# Mutating a minibinder against a Pseudomonas DUF1652 protein

The target is a DUF1652 domain-containing protein from Pseudomonas.

Target sequence: MLGSSTLDTEGAMTHFSFPRACELMKSYFQPLDFIATLDSPRSLRAQVVEPDSGDILLTVAGIPCSTQLSLGDIERIVATVRSDLQALSLQRLLPEAS

Starting binder: SERERYRRAMIATAERFLRRAKRAAAQGGTGIRAVPSKKIAREMLKQPGMPEEVRRYLRSLLQ

Backbone model:
Amino acid sequence: MLGSSTLDTEGAMTHFSFPRACELMKSYFQPLDFIATLDSPRSLRAQVVEPDSGDILLTVAGIPCSTQLSLGDIERIVATVRSDLQALSLQRLLPEAS
Amino acid sequence: SERERYRRAMIATAERFLRRAKRAAAQGGTGIRAVPSKKIAREMLKQPGMPEEVRRYLRSLLQ
């Protein structure tokens, strides 16, 4: 096998379509669910959902977005949502059995 | 007490969301805003000592 495939993936997958980007963003929020929609061609609405109940925990809107996203764009969107989610989930504001 | 710690945390978190909303508005109305669920907003509104400005904000999320 050859390490020669490094340039092949660079050319093909440096940017993601919106559906592919959403799949990748979802992985950052496991075990919570993550749903993203385009409110406009330049604006993203993200919702973080509790998987067992289906309850929406957080909505973040107005995130700058496009129909083609780099990995950096994806990470920026994830960081934005995680910052606000941390205030709810990671600080034990959602009652959890102890 | 754990109840008091929970109450303080709910107030602090609500204040953070209000501050975020104010910052977004200051950015020309196109800023990113973050909104806790209505269920969480209602829980925040139940907490004694929630500041008046924050209560008004939380109520606006329920409308």
């Amino acid at each position: 096998m050859l390490g020669s495939s490094t340039l092949d993936t660079e050319g093909a997958m440096t940017h993601f379509s919106f559906p592919r980007a959403c799949e990748l963003m979802k992985s950052y929020f496991q075990p919570l669910d993550f749903i993203a929609t385009l409110d406009s061609p330049r604006s993203l609405r993200a919702q973080v959902v509790e998987p067992d109940s289906g309850d929406i925990l957080l909505t973040v809107a107005g995130i700058p977005c496009s129909t083609q996203l780099s990995l950096g764009d994806i990470e920026r969107i994830v960081a934005t949502v995680r910052s606000d989610l941390q205030a709810l989930s990671l600080q034990r504001l959602l009652p959890e059995a102890s | 007490s754990e109840r008091e710690r929970y109450r303080r945390a709910m107030i602090a978190t609500a204040e953070r969301f209000l501050r975020r909303a104010k910052r977004a508005a200051a950015q020309g109305g196109t800023g990113i805003r973050a909104v806790p669920s209505k269920k969480i907003a209602r829980e925040m509104l139940k907490q004694p000592g929630m500041p008046e400005e924050v209560r008004r904000y939380l109520r606006s999320l329920l409308q």

All structures and mutation effects here are computed predictions, not measurements.

## Step 1: Y6I+P36Y

Y6, in the binder's first helix, rests on target L93, while P36, in its strand, grazes target L57 and L58. What happens when both change?

Prediction: The pair is predicted to bind far worse than the parent, the best design so far, and yields no reliable complex. Tyrosine may crowd the strand, or isoleucine may cover too little surface.

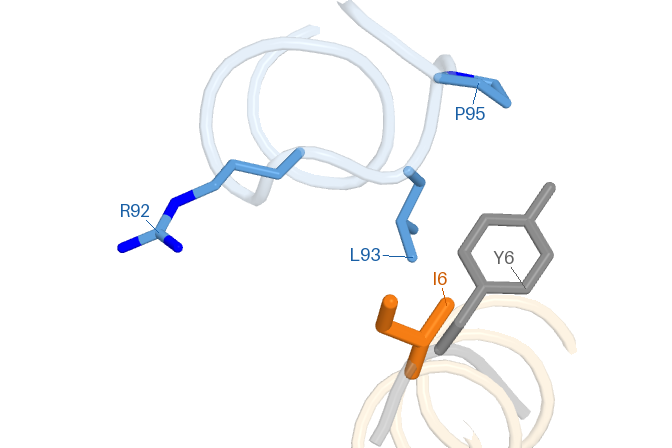
Y6I overlaid on the parent's pose near target R92, L93 and P95, with the old side chain gray, the new one orange and target residues blue. Here and below, any dashes link polar atoms that lie close in one sampled model; the description keeps to bonds found in a majority of the models.

## Step 2: S37N

Binder loop residue S37 touches target L57 and pairs with its backbone. How does asparagine compare?

Prediction: Computed binding goes down sharply. N37 touches and hydrogen-bonds to target I56 but loses the L57 pairing, suggesting that it disturbs the end of the paired strands.

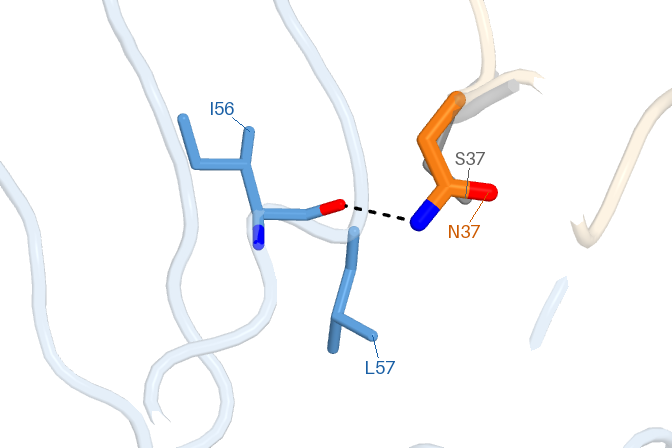
S37N beside target I56 and L57.

## Step 3: F17L+R20L

In the binder's first helix, F17 lies against target L58, D84 and L88, and R20 forms a salt bridge with D84. What do two leucines do?

Prediction: They are predicted to be very damaging, leaving no trustworthy binding mode. Losing the aromatic ring, the positive charge or both could be responsible.

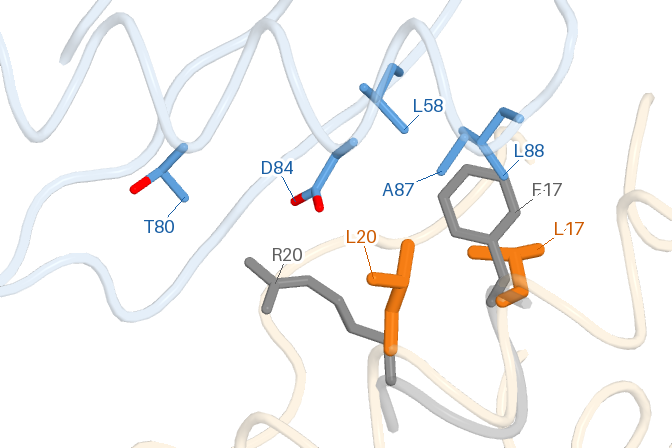
F17L+R20L near target L58, D84 and L88.

## Step 4: I32T+V35I

Binder loop residue I32 contacts target I63, P64 and T80, and strand residue V35 pairs with the backbone of target T59. What follows from changing both?

Prediction: The variant is predicted to bind better and becomes the parent. T32 hydrogen-bonds to the backbone of target G62, while I35 keeps the T59 pairing. The new bond may secure the loop, though either mutation could supply the gain.

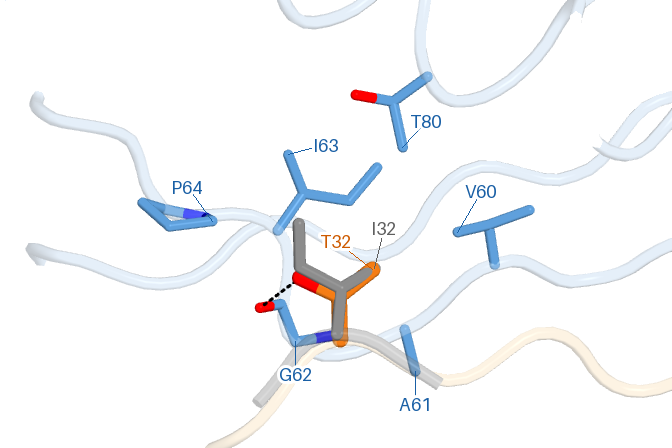
I32T near target G62, I63, P64 and T80.

## Step 5: A34V

A34, in the binder's strand, sits against target D84. What is the effect of valine here?

Prediction: A34V is predicted to weaken binding greatly, even though V34 also reaches target L58 and V60. The added contacts do not explain the loss; perhaps the branched side chain is too large for this space.

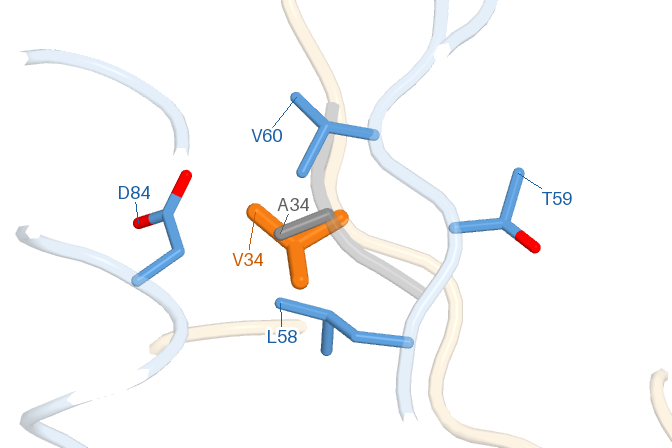
A34V among target L58, V60 and D84.

## Step 6: R16Y

R16, in the binder's first helix, hydrogen-bonds to target S83 and forms a salt bridge with D84. How does tyrosine fare?

Prediction: R16Y is computed to be favorable and is carried forward. Y16 hydrogen-bonds to D84 and lies against both D84 and A87 of the target, and binder K39 regains a salt bridge with target D55. The ring probably covers the target helix better while retaining a polar link.

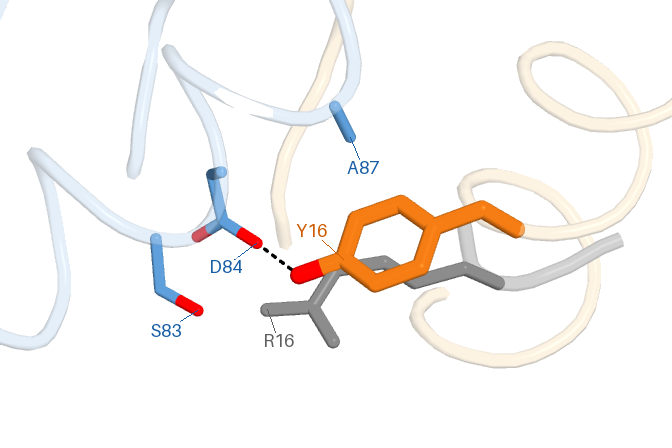
R16Y beside target S83, D84 and A87.

## Step 7: R5L+R20L

Binder R5, in the first helix, only brushes target L94 and P95, whereas R20 pairs with the charge of target D84. What if both become leucine?

Prediction: Computed binding falls steeply. L5 has no lasting target contact, L20 hardly reaches D84, and binder T13 loses touch with target L88. The missing salt bridge is the likeliest cause, although R20L is not tested alone.

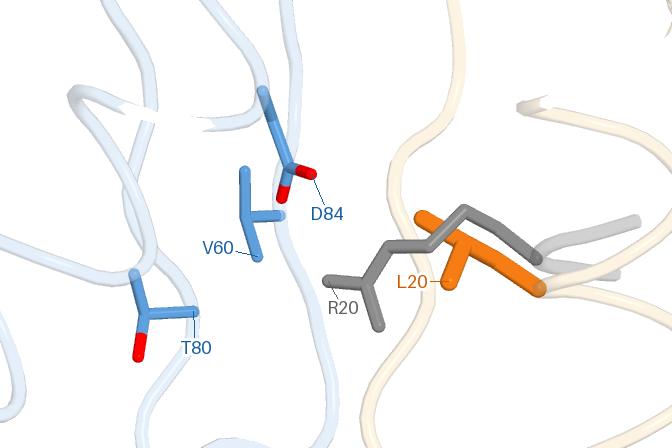
R20L near target V60, T80 and D84.

## Step 8: K39R

K39, in the binder's second helix, forms a salt bridge with target D55. Does arginine change anything?

Prediction: K39R is predicted to be tolerated, with no clear gain, so the parent stays. R39 makes the same bridge, suggesting that either positive side chain serves.

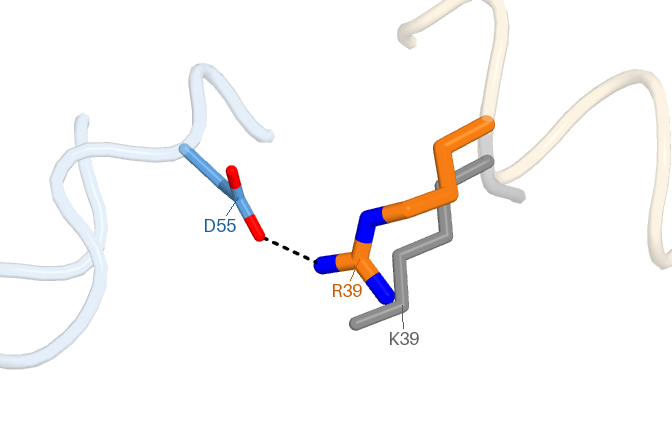
K39R beside target D55.

## Step 9: M10N+G31A

M10, in the binder's first helix, leans on target Q91, and loop residue G31 skims target A61 and G62. What does this pair do?

Prediction: It is predicted to strengthen binding, and both mutations enter the parent. N10 adds a hydrogen bond to Q91, while A31 remains at the fringe. Binder T13 gains contact with target Q91, and binder F17 with target D84. Matching amide side chains may settle the helix, but alanine could also help by stiffening the loop.

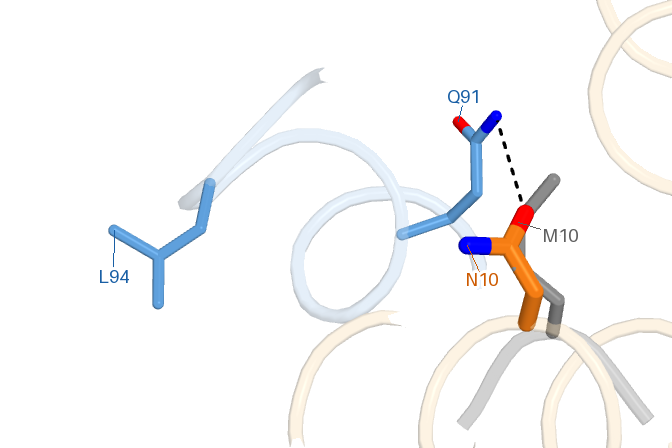
M10N near target Q91 and L94.

## Step 10: Y6S+S37D

Binder Y6 now lies along target L94, P95 and E96, and S37 bonds to the backbones of target I56 and L57. What comes of serine and aspartate in their places?

Prediction: This variant is predicted to bind worse and is dropped. S6 only grazes target Q91, and D37 keeps the L57 pairing but loses the hydrogen bond to I56. Either the missing ring or the missing bond could matter.

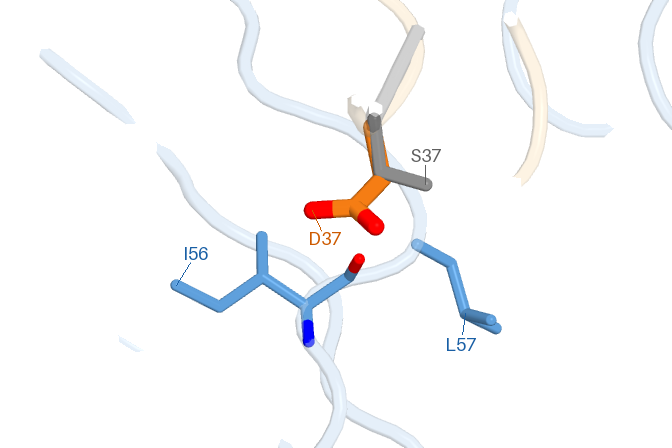
S37D beside target I56 and L57.

## Step 11: R3K

R3, near the start of the binder's first helix, has no persistent target contact. What does lysine do there?

Prediction: Computed binding is essentially unchanged, and the parent is retained. K3 also stays clear of the target, as expected for a position outside the interface.

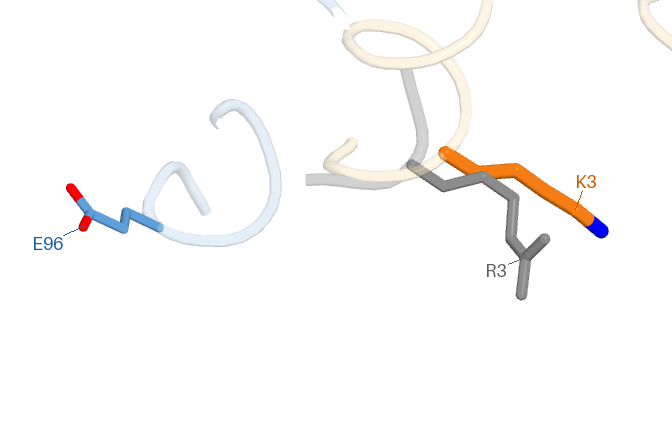
R3K with target E96.

## Step 12: R33E+K39A

Binder strand residue R33 pairs with the backbone of target A61 and sits near the like charge of target R45, while K39 bridges to target D55. What if one charge is reversed and the other removed?

Prediction: The combination is computed to be unfavorable. E33 keeps the backbone pairing, but A39 loses the bridge and binder T13 loses contact with target Q91. Any relief of repulsion may be outweighed by these losses.

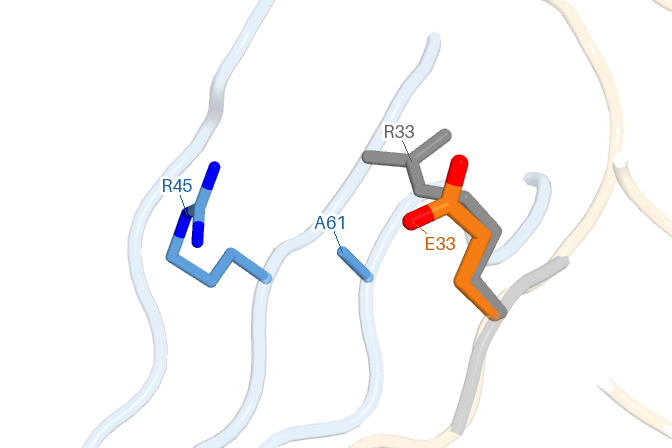
R33E near target R45 and A61.

## Step 13: R3Q

Binder R3 still has no regular partner on the target. What happens with an uncharged glutamine?

Prediction: R3Q is predicted to be neutral and is not kept. Q3 makes no lasting contact either, so charge here appears unimportant. Binder T13 loses its Q91 contact with the target at no evident cost.

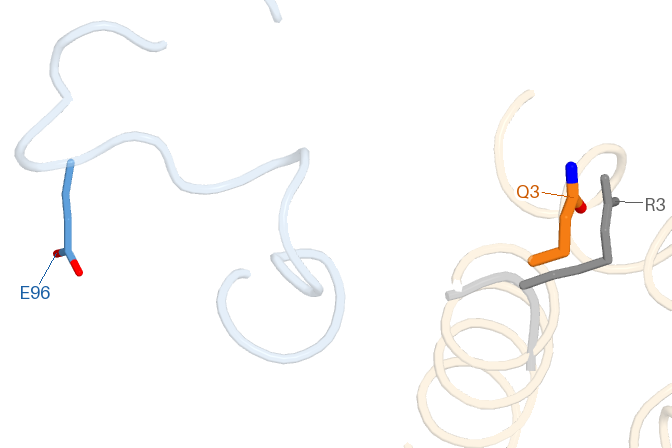
R3Q with target E96.

## Step 14: R33L+I35D

Binder R33 and I35 pair with the backbones of target A61 and T59, respectively. How does the strand respond to leucine and aspartate?

Prediction: The pair is predicted to weaken binding severely, and no dependable complex emerges. Aspartate is a poor strand former and may disrupt the pairing, though R33L could contribute.

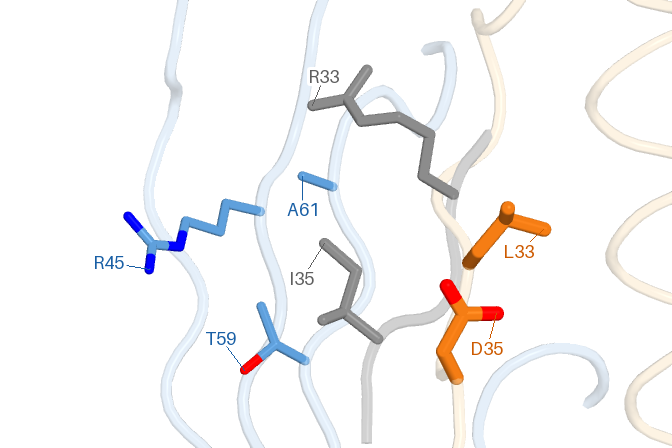
R33L+I35D near target R45, T59 and A61.

## Step 15: N10M+T13I

In the binder's first helix, N10 hydrogen-bonds to target Q91, and T13 bonds to the backbone of target A87 while touching L88 and Q91. What do two nonpolar replacements do?

Prediction: Computed binding drops a long way. M10 still touches Q91, and I13 meets target A87, L88 and L90, but both hydrogen bonds disappear. Nonpolar contact apparently fails to make up for them.

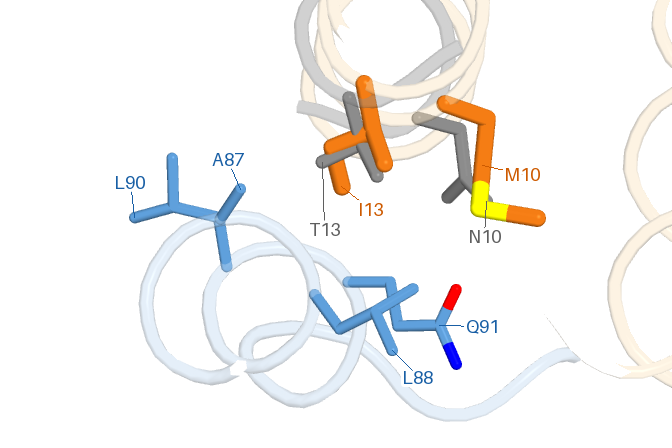
T13I+N10M near target A87, L88, L90 and Q91.

## Step 16: P36S+E43W

Binder P36 lightly touches target L57, L58 and L88, and E43, in the second helix, brushes target Q91. What is the result of changing both?

Prediction: The variant is predicted to bind much worse, with no credible docked arrangement. Such light contacts explain little. Proline may shape the end of the strand, or tryptophan may be too bulky.

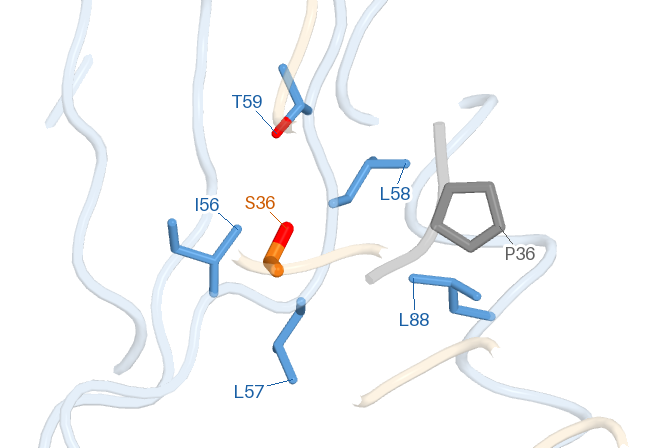
P36S overlaid on the parent's pose near target L57, L58 and L88.

## Step 17: Y16R

Binder Y16 hydrogen-bonds to target D84 and covers A87. What happens when arginine returns?

Prediction: The reversal is predicted to be highly damaging. R16 only skims A87 and does not recover its earlier salt bridge. Binder N10, T13 and F17 also lose interactions, suggesting that tyrosine helps seat the whole helix.

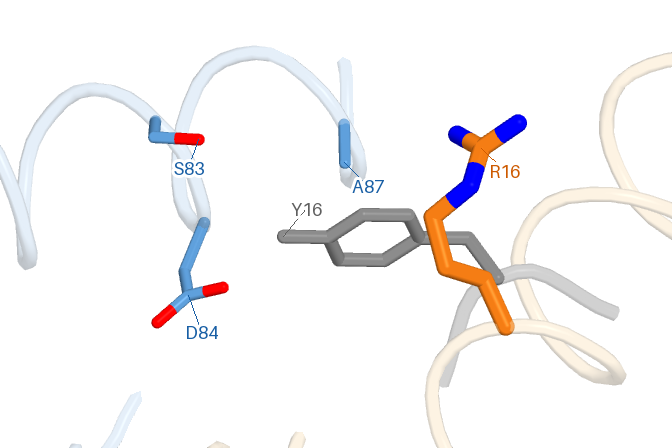
Y16R beside target S83, D84 and A87.

## Step 18: F17K+R20K

Binder F17 nestles among target L58, D84, A87 and L88, next to the salt bridge from binder R20 to D84. How do two lysines fare?

Prediction: They are computed to be strongly unfavorable, and the complex cannot be placed reliably. Lysine preserves the charge at position 20, so putting a charge into the largely nonpolar site of F17 seems the likelier cause.

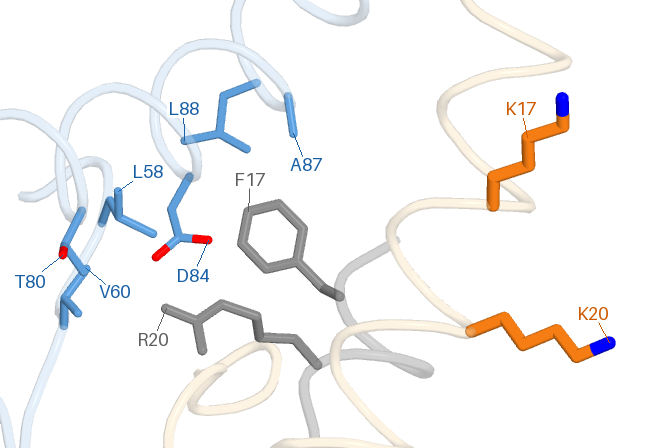
F17K+R20K overlaid on the parent's pose near target L58, D84, A87 and L88.

## Step 19: T13L

Binder T13 hydrogen-bonds to the backbone of target A87 and touches L88 and Q91. What does leucine do on its own?

Prediction: T13L is predicted to bind far worse. L13 contacts all three residues but cannot make the side-chain hydrogen bond, and binder N10 loses its hold on Q91. Consistent with step 15, this position seems to need threonine's hydroxyl, its small size or both.

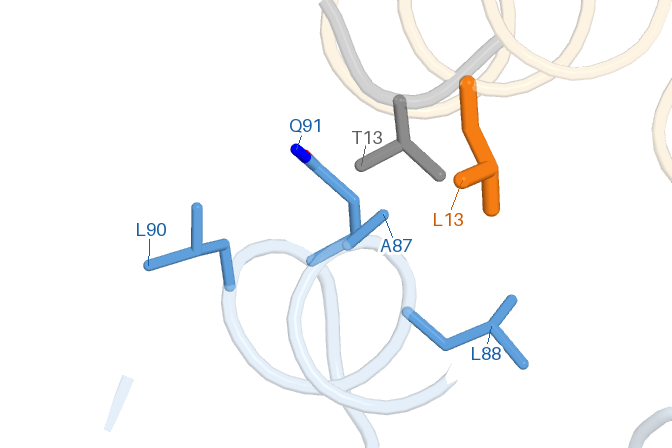
T13L near target A87, L88, L90 and Q91.

## The resulting design

The best design is the parent from step 9, carrying M10N+R16Y+G31A+I32T+V35I. It is predicted to bind far better than the starting binder, with a confidently modelled interface.

Final binder: SERERYRRANIATAEYFLRRAKRAAAQGGTATRAIPSKKIAREMLKQPGMPEEVRRYLRSLLQ

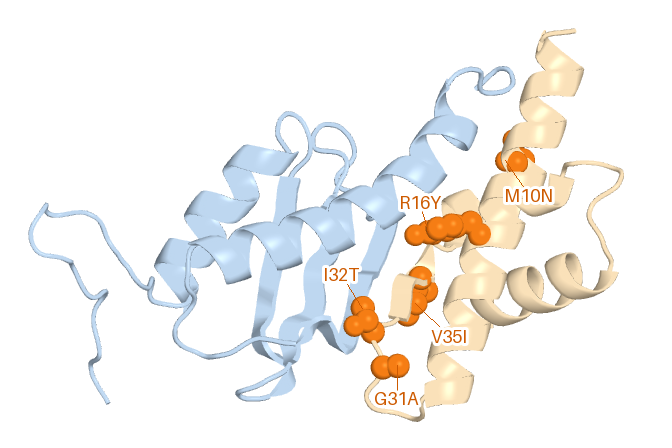
The final complex, with the target pale blue, the binder pale orange and side chains that differ from the start shown as orange spheres.

## What does this target want from a binder?

Along the target helix from D84 to Q91, the predictions favor aromatic rings combined with well-placed polar groups. The clearest single-mutation evidence supports binder Y16 against target D84 and A87, and the small hydroxyl-bearing T13 at the A87 backbone. Paired mutations also support binder F17 against target L58 and L88, a positive R20 at target D84, and the amide of N10 at target Q91.

Along the target strand, they favor backbone pairing from binder R33, I35 and S37 to target A61, T59 and L57, with a small alanine at 34 and serine at 37. Binder T32, bonded to target G62, and P36 are worth retaining, though neither is tested alone. At the edges, binder position 39 accepts lysine or arginine opposite target D55, Y6 covers target L94 to E96, and position 3 tolerates both substitutions tried.

The predictions argue against larger side chains at binder positions 34 and 37, bulky nonpolar ones at 13 and, less certainly, charges at 17 or 35. Extra nonpolar contact alone does not ensure better computed binding.